# A nanobody against ribosomal protein bL25

The target is large ribosomal subunit protein bL25 from Pseudomonadota.

Target sequence: MVKITFNAEKREKAGKGAARACRREGRVPAVIYGGKQESVMISLHPVELEKALDTVGFYDADIEVVLDGKKHNVKCQDVQFHPVSDKPIHVDFLRK

Starting nanobody, numbered sequentially rather than by an antibody scheme: EVQLVESGGGLVQAGGSLRLSCVASGITIADSLLAWYRQPPGNERDWVATIIKDYIDYADSVKGRFTVSRDNAKNTLYLQMNSLEPEDTATYYCWDQDNGIWGQGTLVTVSS

All structures and effects described here are a structural model's predictions, plausible but untested by experiment.

Round 1. Y55R, in the binder's CDR2, is strongly disfavored by the calculation relative to the starting design, which serves as the reference. The original tyrosine rests against target Y33, G34 and L94, whereas the arginine variant has no reliable pose. A flexible, charged side chain is probably a poor substitute for a ring on this largely nonpolar patch.

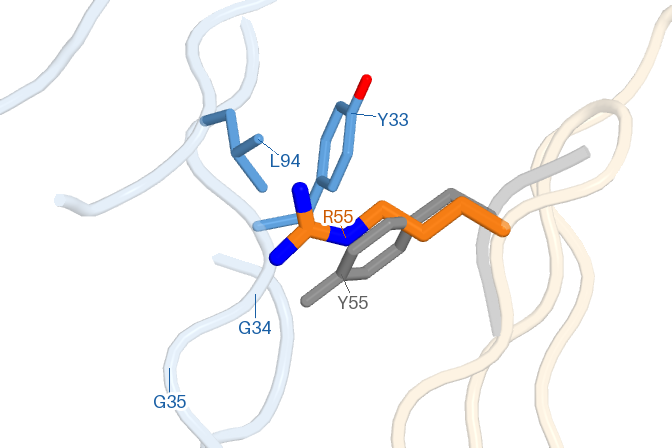
Y55R, overlaid on the reference pose near target Y33, G34, G35 and L94, with the old side chain gray, the new one orange and target residues blue. These views use one predicted model apiece and draw its polar contacts as dashes; a bond that most other predictions lack is treated as absent in the text.

Round 2. The CDR2 pair I52V/I56L leaves the calculation essentially indifferent, and the reference stands. Valine touches target Y33 as isoleucine does, and position 56 makes no lasting contact with either side chain. Binder Q97 gains a hydrogen bond to target H90, while binder L33 leaves target S39 and binder K53 loses its salt bridge to target D92.

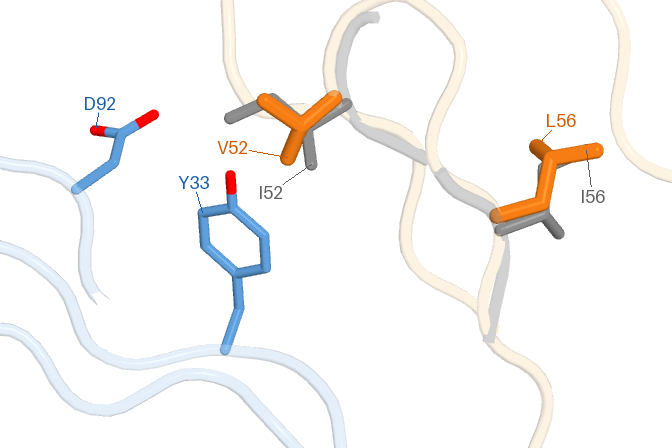
I52V/I56L, with target Y33 and D92.

Round 3. The calculation disfavors L33P/Y55N, and neither swap is kept. In CDR1, L33 lies against target Y33 and S39, but proline holds no steady contact. N55 still reaches target Y33 but gives up G34 and L94. Nearby, binder D57 shifts its hold on the target's G34–K36 loop, and binder W47 and D60 lose their contacts with K36. Both swaps remove nonpolar surface, so either could be responsible.

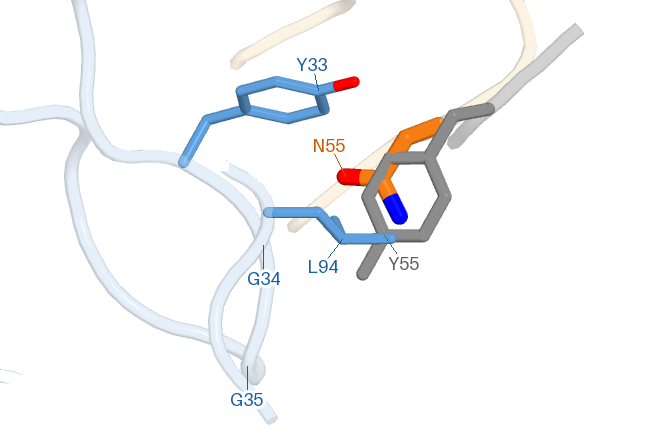
Y55N, with target Y33, G34, G35 and L94.

Round 4. I52V on its own is favored by the calculation and becomes the reference. The valine, one carbon smaller, still meets target Y33, and binder K53 again loses its salt bridge to target D92. These contacts do not explain the gain. Comparison with round 2 suggests that I56L offsets the benefit there, despite having no steady target contact.

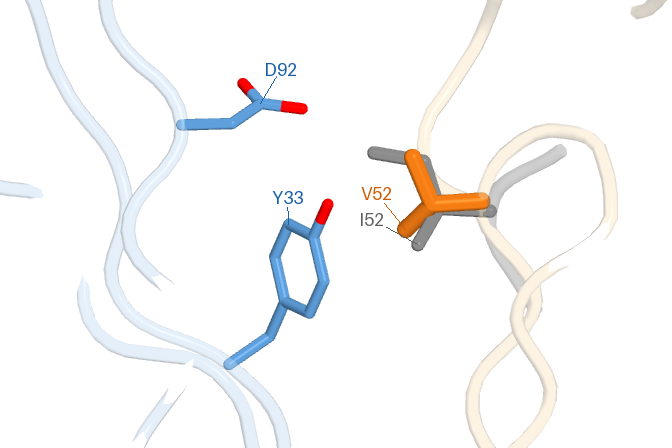
I52V, with target Y33 and D92.

Round 5. L33F/D57Q is heavily disfavored and is discarded. In the reference, binder L33 fits against target V31, Y33 and S39, while D57 in CDR2 lies on target G34 and hydrogen-bonds to the backbone of G35 and K36. The variant cannot be placed with confidence. Phenylalanine may be too bulky, or glutamine too long to meet the loop backbone, and the pair does not distinguish these possibilities.

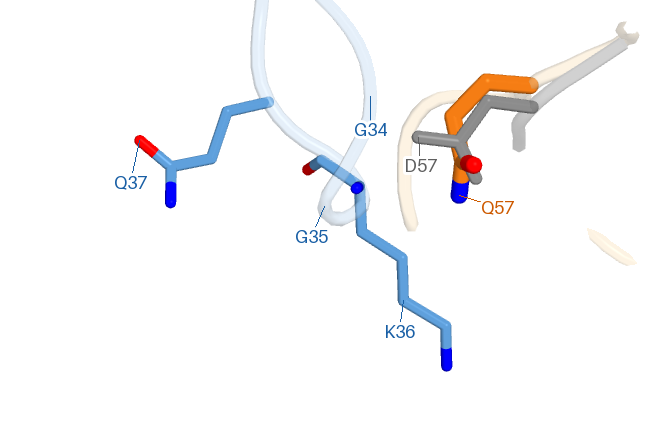
D57Q, with target G34, G35, K36 and Q37.

Round 6. With K53H/Y55T, both in CDR2, the design is strongly disfavored, so the reference is unchanged. Histidine trades the lysine's salt bridge to target D78 for a hydrogen bond to D92. Threonine retains target Y33 but not G34 or L94, and binder W47 and D60 again release target K36. Losing a positive charge beside acidic residues and losing the ring are both plausible costs.

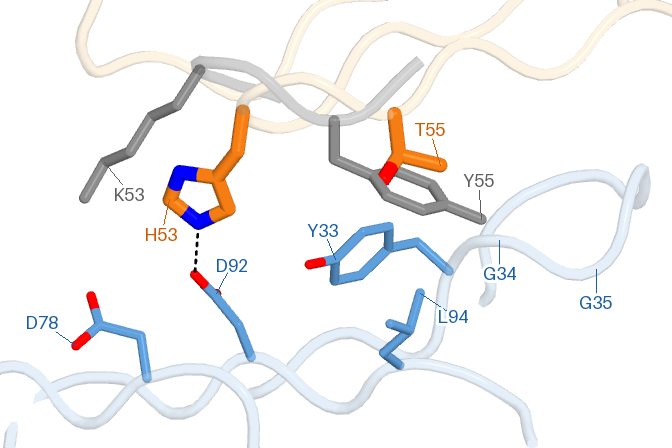
K53H/Y55T, with target Y33, G34, G35, D78, D92 and L94.

Round 7. The calculation strongly disfavors Y55M, which is dropped. Methionine touches target Y33 and G34 but misses L94, and the salt bridge from binder D60 to target K36 disappears. New contacts, including binder Q97 with target H90 and binder W102 with target K13, do not compensate. This single swap suggests that position 55 needs a particular shape as well as hydrophobicity.

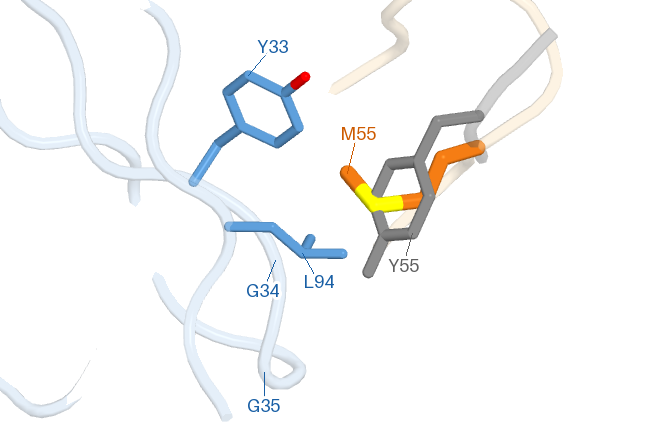
Y55M, with target Y33, G34, G35 and L94.

Round 8. D57N/Q97N is also strongly disfavored and goes no further. The first swap removes the charge from the group that bonds to the backbone of target G35 and K36. The second shortens a CDR3 side chain that hydrogen-bonds to target S39 and leans on M41. Both are chemically modest, yet no dependable pose emerges, and their effects cannot be separated.

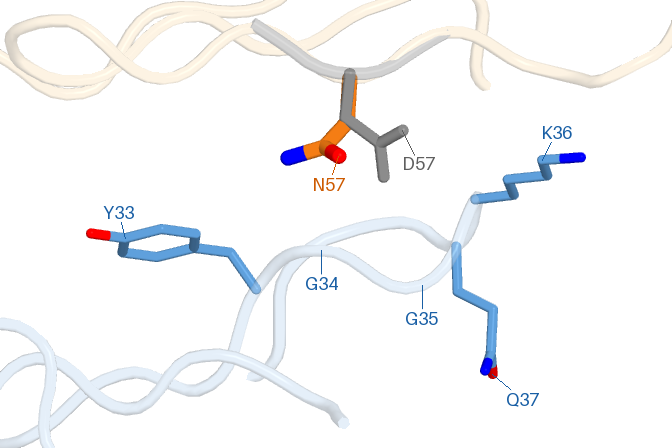
D57N, overlaid on the reference pose near target Y33, G34, G35, K36 and Q37.

Round 9. V52F is disfavored by a wide margin, and valine stays. Valine sits against target Y33, but with phenylalanine the model finds no convincing arrangement of the complex. Since valine is also preferred to isoleucine, the likely reading is that there is little room beside this tyrosine.

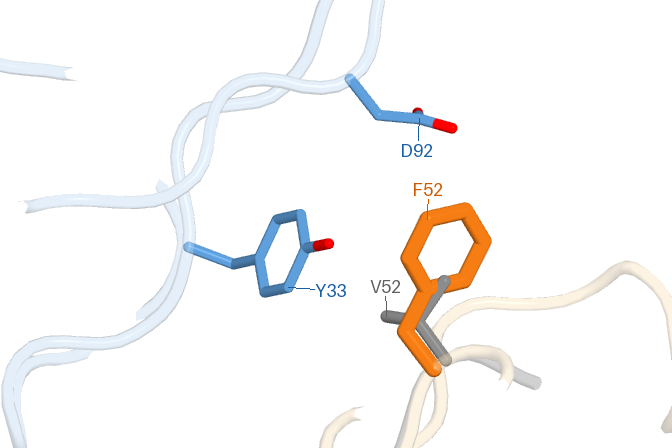
V52F, with target Y33 and D92.

Round 10. The calculation weighs heavily against L33V/D57G, leaving the reference in place. No trustworthy pose is available for comparison. Valine has less reach than leucine toward target V31, Y33 and S39, and glycine has no side chain to bond to the backbone of target G35 and K36. Either loss could undermine the interface.

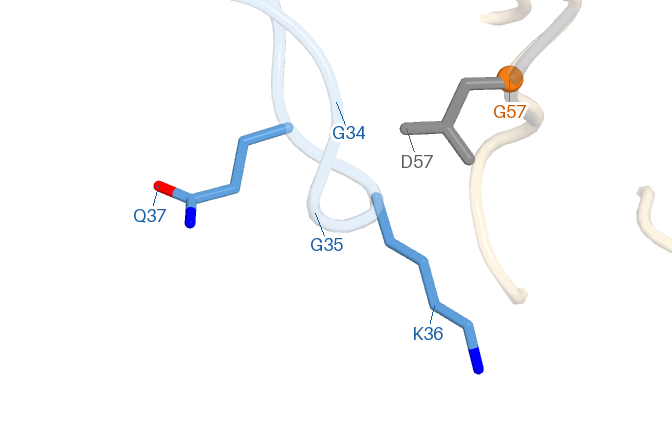
D57G, overlaid on the reference pose near target G34, G35, K36 and Q37.

Round 11. Y55E/D57E is strongly disfavored and is set aside. Here too the binder's position is uncertain. E55 puts a charge in place of the ring that covers target Y33, G34 and L94, while E57 keeps the aspartate's charge but extends it by one carbon. Given the other results at position 55, losing the ring may suffice, so little can be concluded about E57.

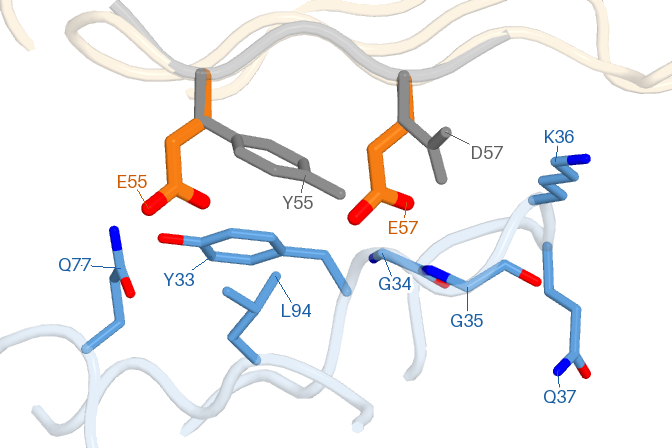
Y55E/D57E, overlaid on the reference pose near target Y33, G34, G35, K36, Q37, Q77 and L94.

Round 12. Y55L is sharply disfavored by the calculation, and tyrosine remains. Leucine touches only target G34, letting go of Y33 and L94. Binder D57 loses its bond to the target G35 backbone and binder D60 its salt bridge to K36, although contacts form with target K13 and G15. As with methionine, an aliphatic side chain seems unable to stand in for a flat ring.

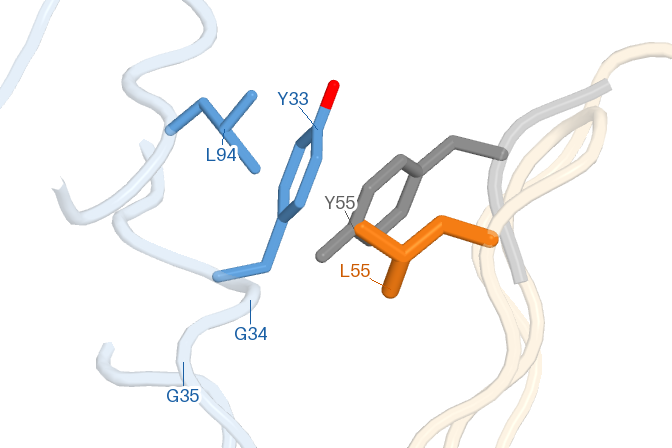
Y55L, with target Y33, G34, G35 and L94.

Round 13. The calculation strongly disfavors the CDR2 pair D57N/Y58R, which is not retained. Asparagine still engages the target loop, now through the backbone of G34, G35 and Q37, but binder Y37 loses its hydrogen bond to target E38. Position 58 only grazes target K36 before and after. Removing a negative charge and adding a positive one near that lysine may be costly, even with hydrogen bonds to the loop preserved.

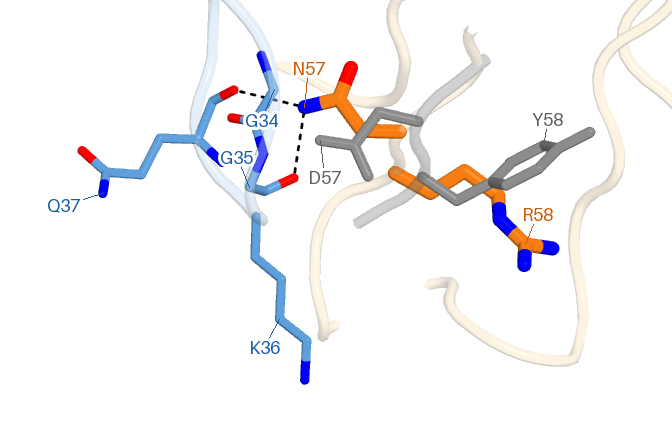
D57N/Y58R, with target G34, G35, K36 and Q37.

Round 14. Y55W/G100E is strongly disfavored, so the reference holds. Tryptophan keeps the tyrosine's contacts with target Y33, G34 and L94. In CDR3, where glycine only brushes target K13, glutamate bonds to the backbone of target G15 and touches G15 and M41. The contacts offer no clear explanation, though the larger ring or a partly buried carboxylate could carry a penalty.

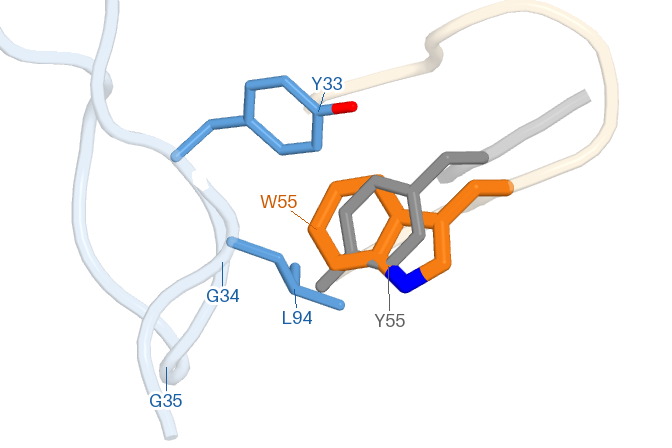
Y55W, with target Y33, G34, G35 and L94.

Round 15. L33I is disfavored by the calculation, and leucine is kept. Leucine spans target V31, Y33 and S39, whereas its isomer makes only glancing contact with V31. Isoleucine branches closer to the backbone, which probably puts its bulk in the wrong place for this strand surface and the adjoining loop.

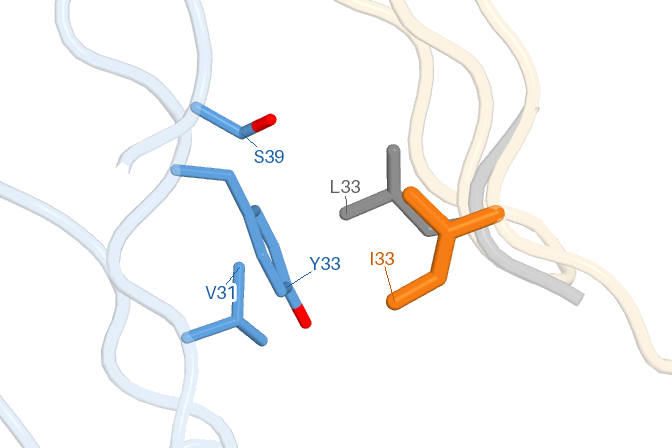
L33I, with target V31, Y33 and S39.

Round 16. The calculation favors Y55F/D98N, and both swaps join I52V in the new reference. Phenylalanine preserves the packing on target Y33, G34 and L94, so the tyrosine hydroxyl appears dispensable. In CDR3, D98 has no stable target contact, while N98 forms a backbone-to-backbone hydrogen bond with target K16. That bond does not use the side chain, so asparagine may act by repositioning the loop. The gain cannot be assigned to either swap alone.

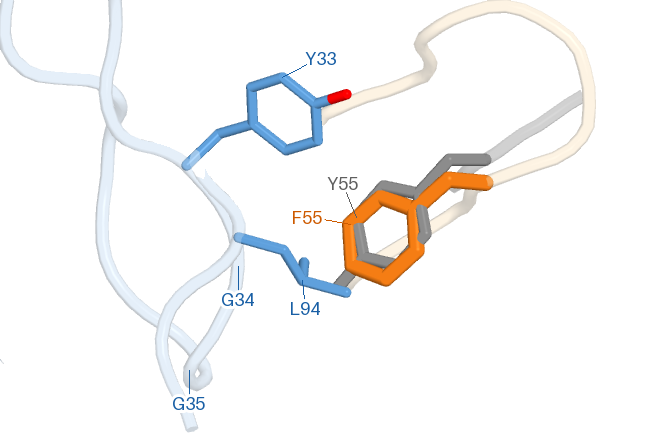
Y55F, with target Y33, G34, G35 and L94.

Round 17. Q97S/G100A, both in CDR3, is favored by the calculation and is carried into the reference. Serine stays against target M41 but gives up the glutamine's hydrogen bond to S39 and its backbone bond to G15. A100 now makes a backbone bond to target G15 and nestles against A14, G17 and A18, where glycine scarcely meets the target. Binder Y37 gains a hydrogen bond to target K13, and binder K53 regains its salt bridge to target D92. Together, the two small side chains seem to let CDR3 settle against the target loop.

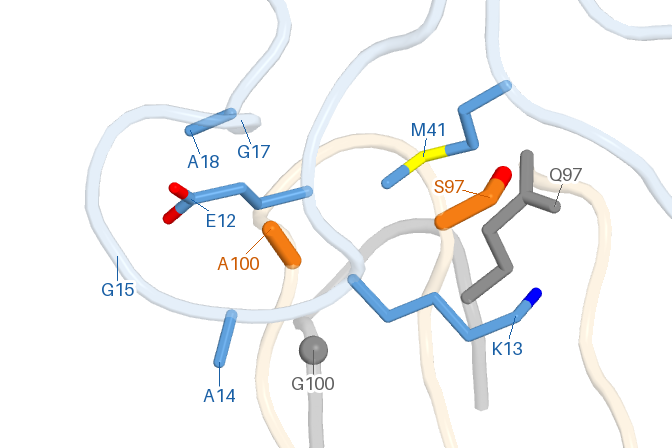
Q97S/G100A, with target E12, K13, A14, G15, G17, A18 and M41.

Round 18. D57A/N99A is strongly disfavored by the calculation and is not adopted. The binder takes a different pose, in which A57 touches target Y33 and the aspartate's bonds to the G35 and K36 backbone are gone. In CDR3, N99 only skims target A18 and R20, and A99 has no consistent contact. Loss of the aspartate is the likelier cause, though it is not isolated.

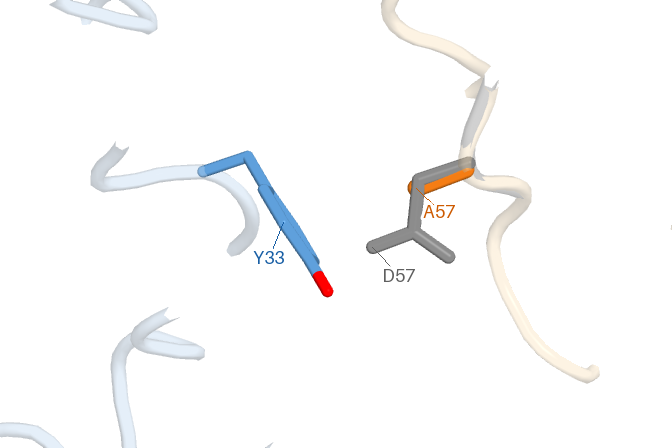
D57A, with the reference binder overlaid on the new pose near target Y33.

The best design overall is the round 17 reference, I52V/Y55F/Q97S/D98N/G100A. The calculation strongly favors it over the start and models its interface with confidence.

Final sequence: EVQLVESGGGLVQAGGSLRLSCVASGITIADSLLAWYRQPPGNERDWVATIVKDFIDYADSVKGRFTVSRDNAKNTLYLQMNSLEPEDTATYYCWDSNNAIWGQGTLVTVSS

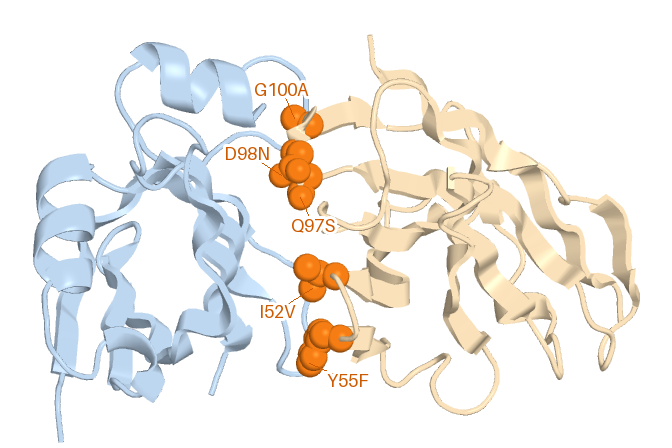
The final complex, with the target pale blue, the binder pale orange and side chains that differ from the start as orange spheres.

The predictions favor a closely fitted nonpolar cluster around target Y33: leucine at binder position 33, a small valine at 52, and a phenyl ring at 55 that also covers target G34 and L94. Isoleucine at 33, phenylalanine at 52, and arginine, methionine or leucine at 55 are each disfavored as single swaps and are best avoided.

Around this cluster, the favored design keeps complementary polar groups. Binder K53 pairs with target D78 and D92, binder D60 pairs with target K36, and binder D57 bonds to the backbone of target G35 and K36. Every variant lacking D57 is strongly disfavored, although each also carries a second swap. Framework residues contribute as well, with binder W47 lying along target K36–E38 and binder Y37 bonding to target K13 and E38.

In CDR3, the predictions favor keeping W95 against target K13 and M41, with small or neutral residues after it: S97 on target M41, N98 bonded through its backbone to target A19, and A100 against the target's A14–A18 loop. These preferences come from paired swaps, as does the weaker case against glutamate at 100. Throughout, the calculation appears to reward side chains of fitting size and shape, and added contacts alone do not ensure a favored design.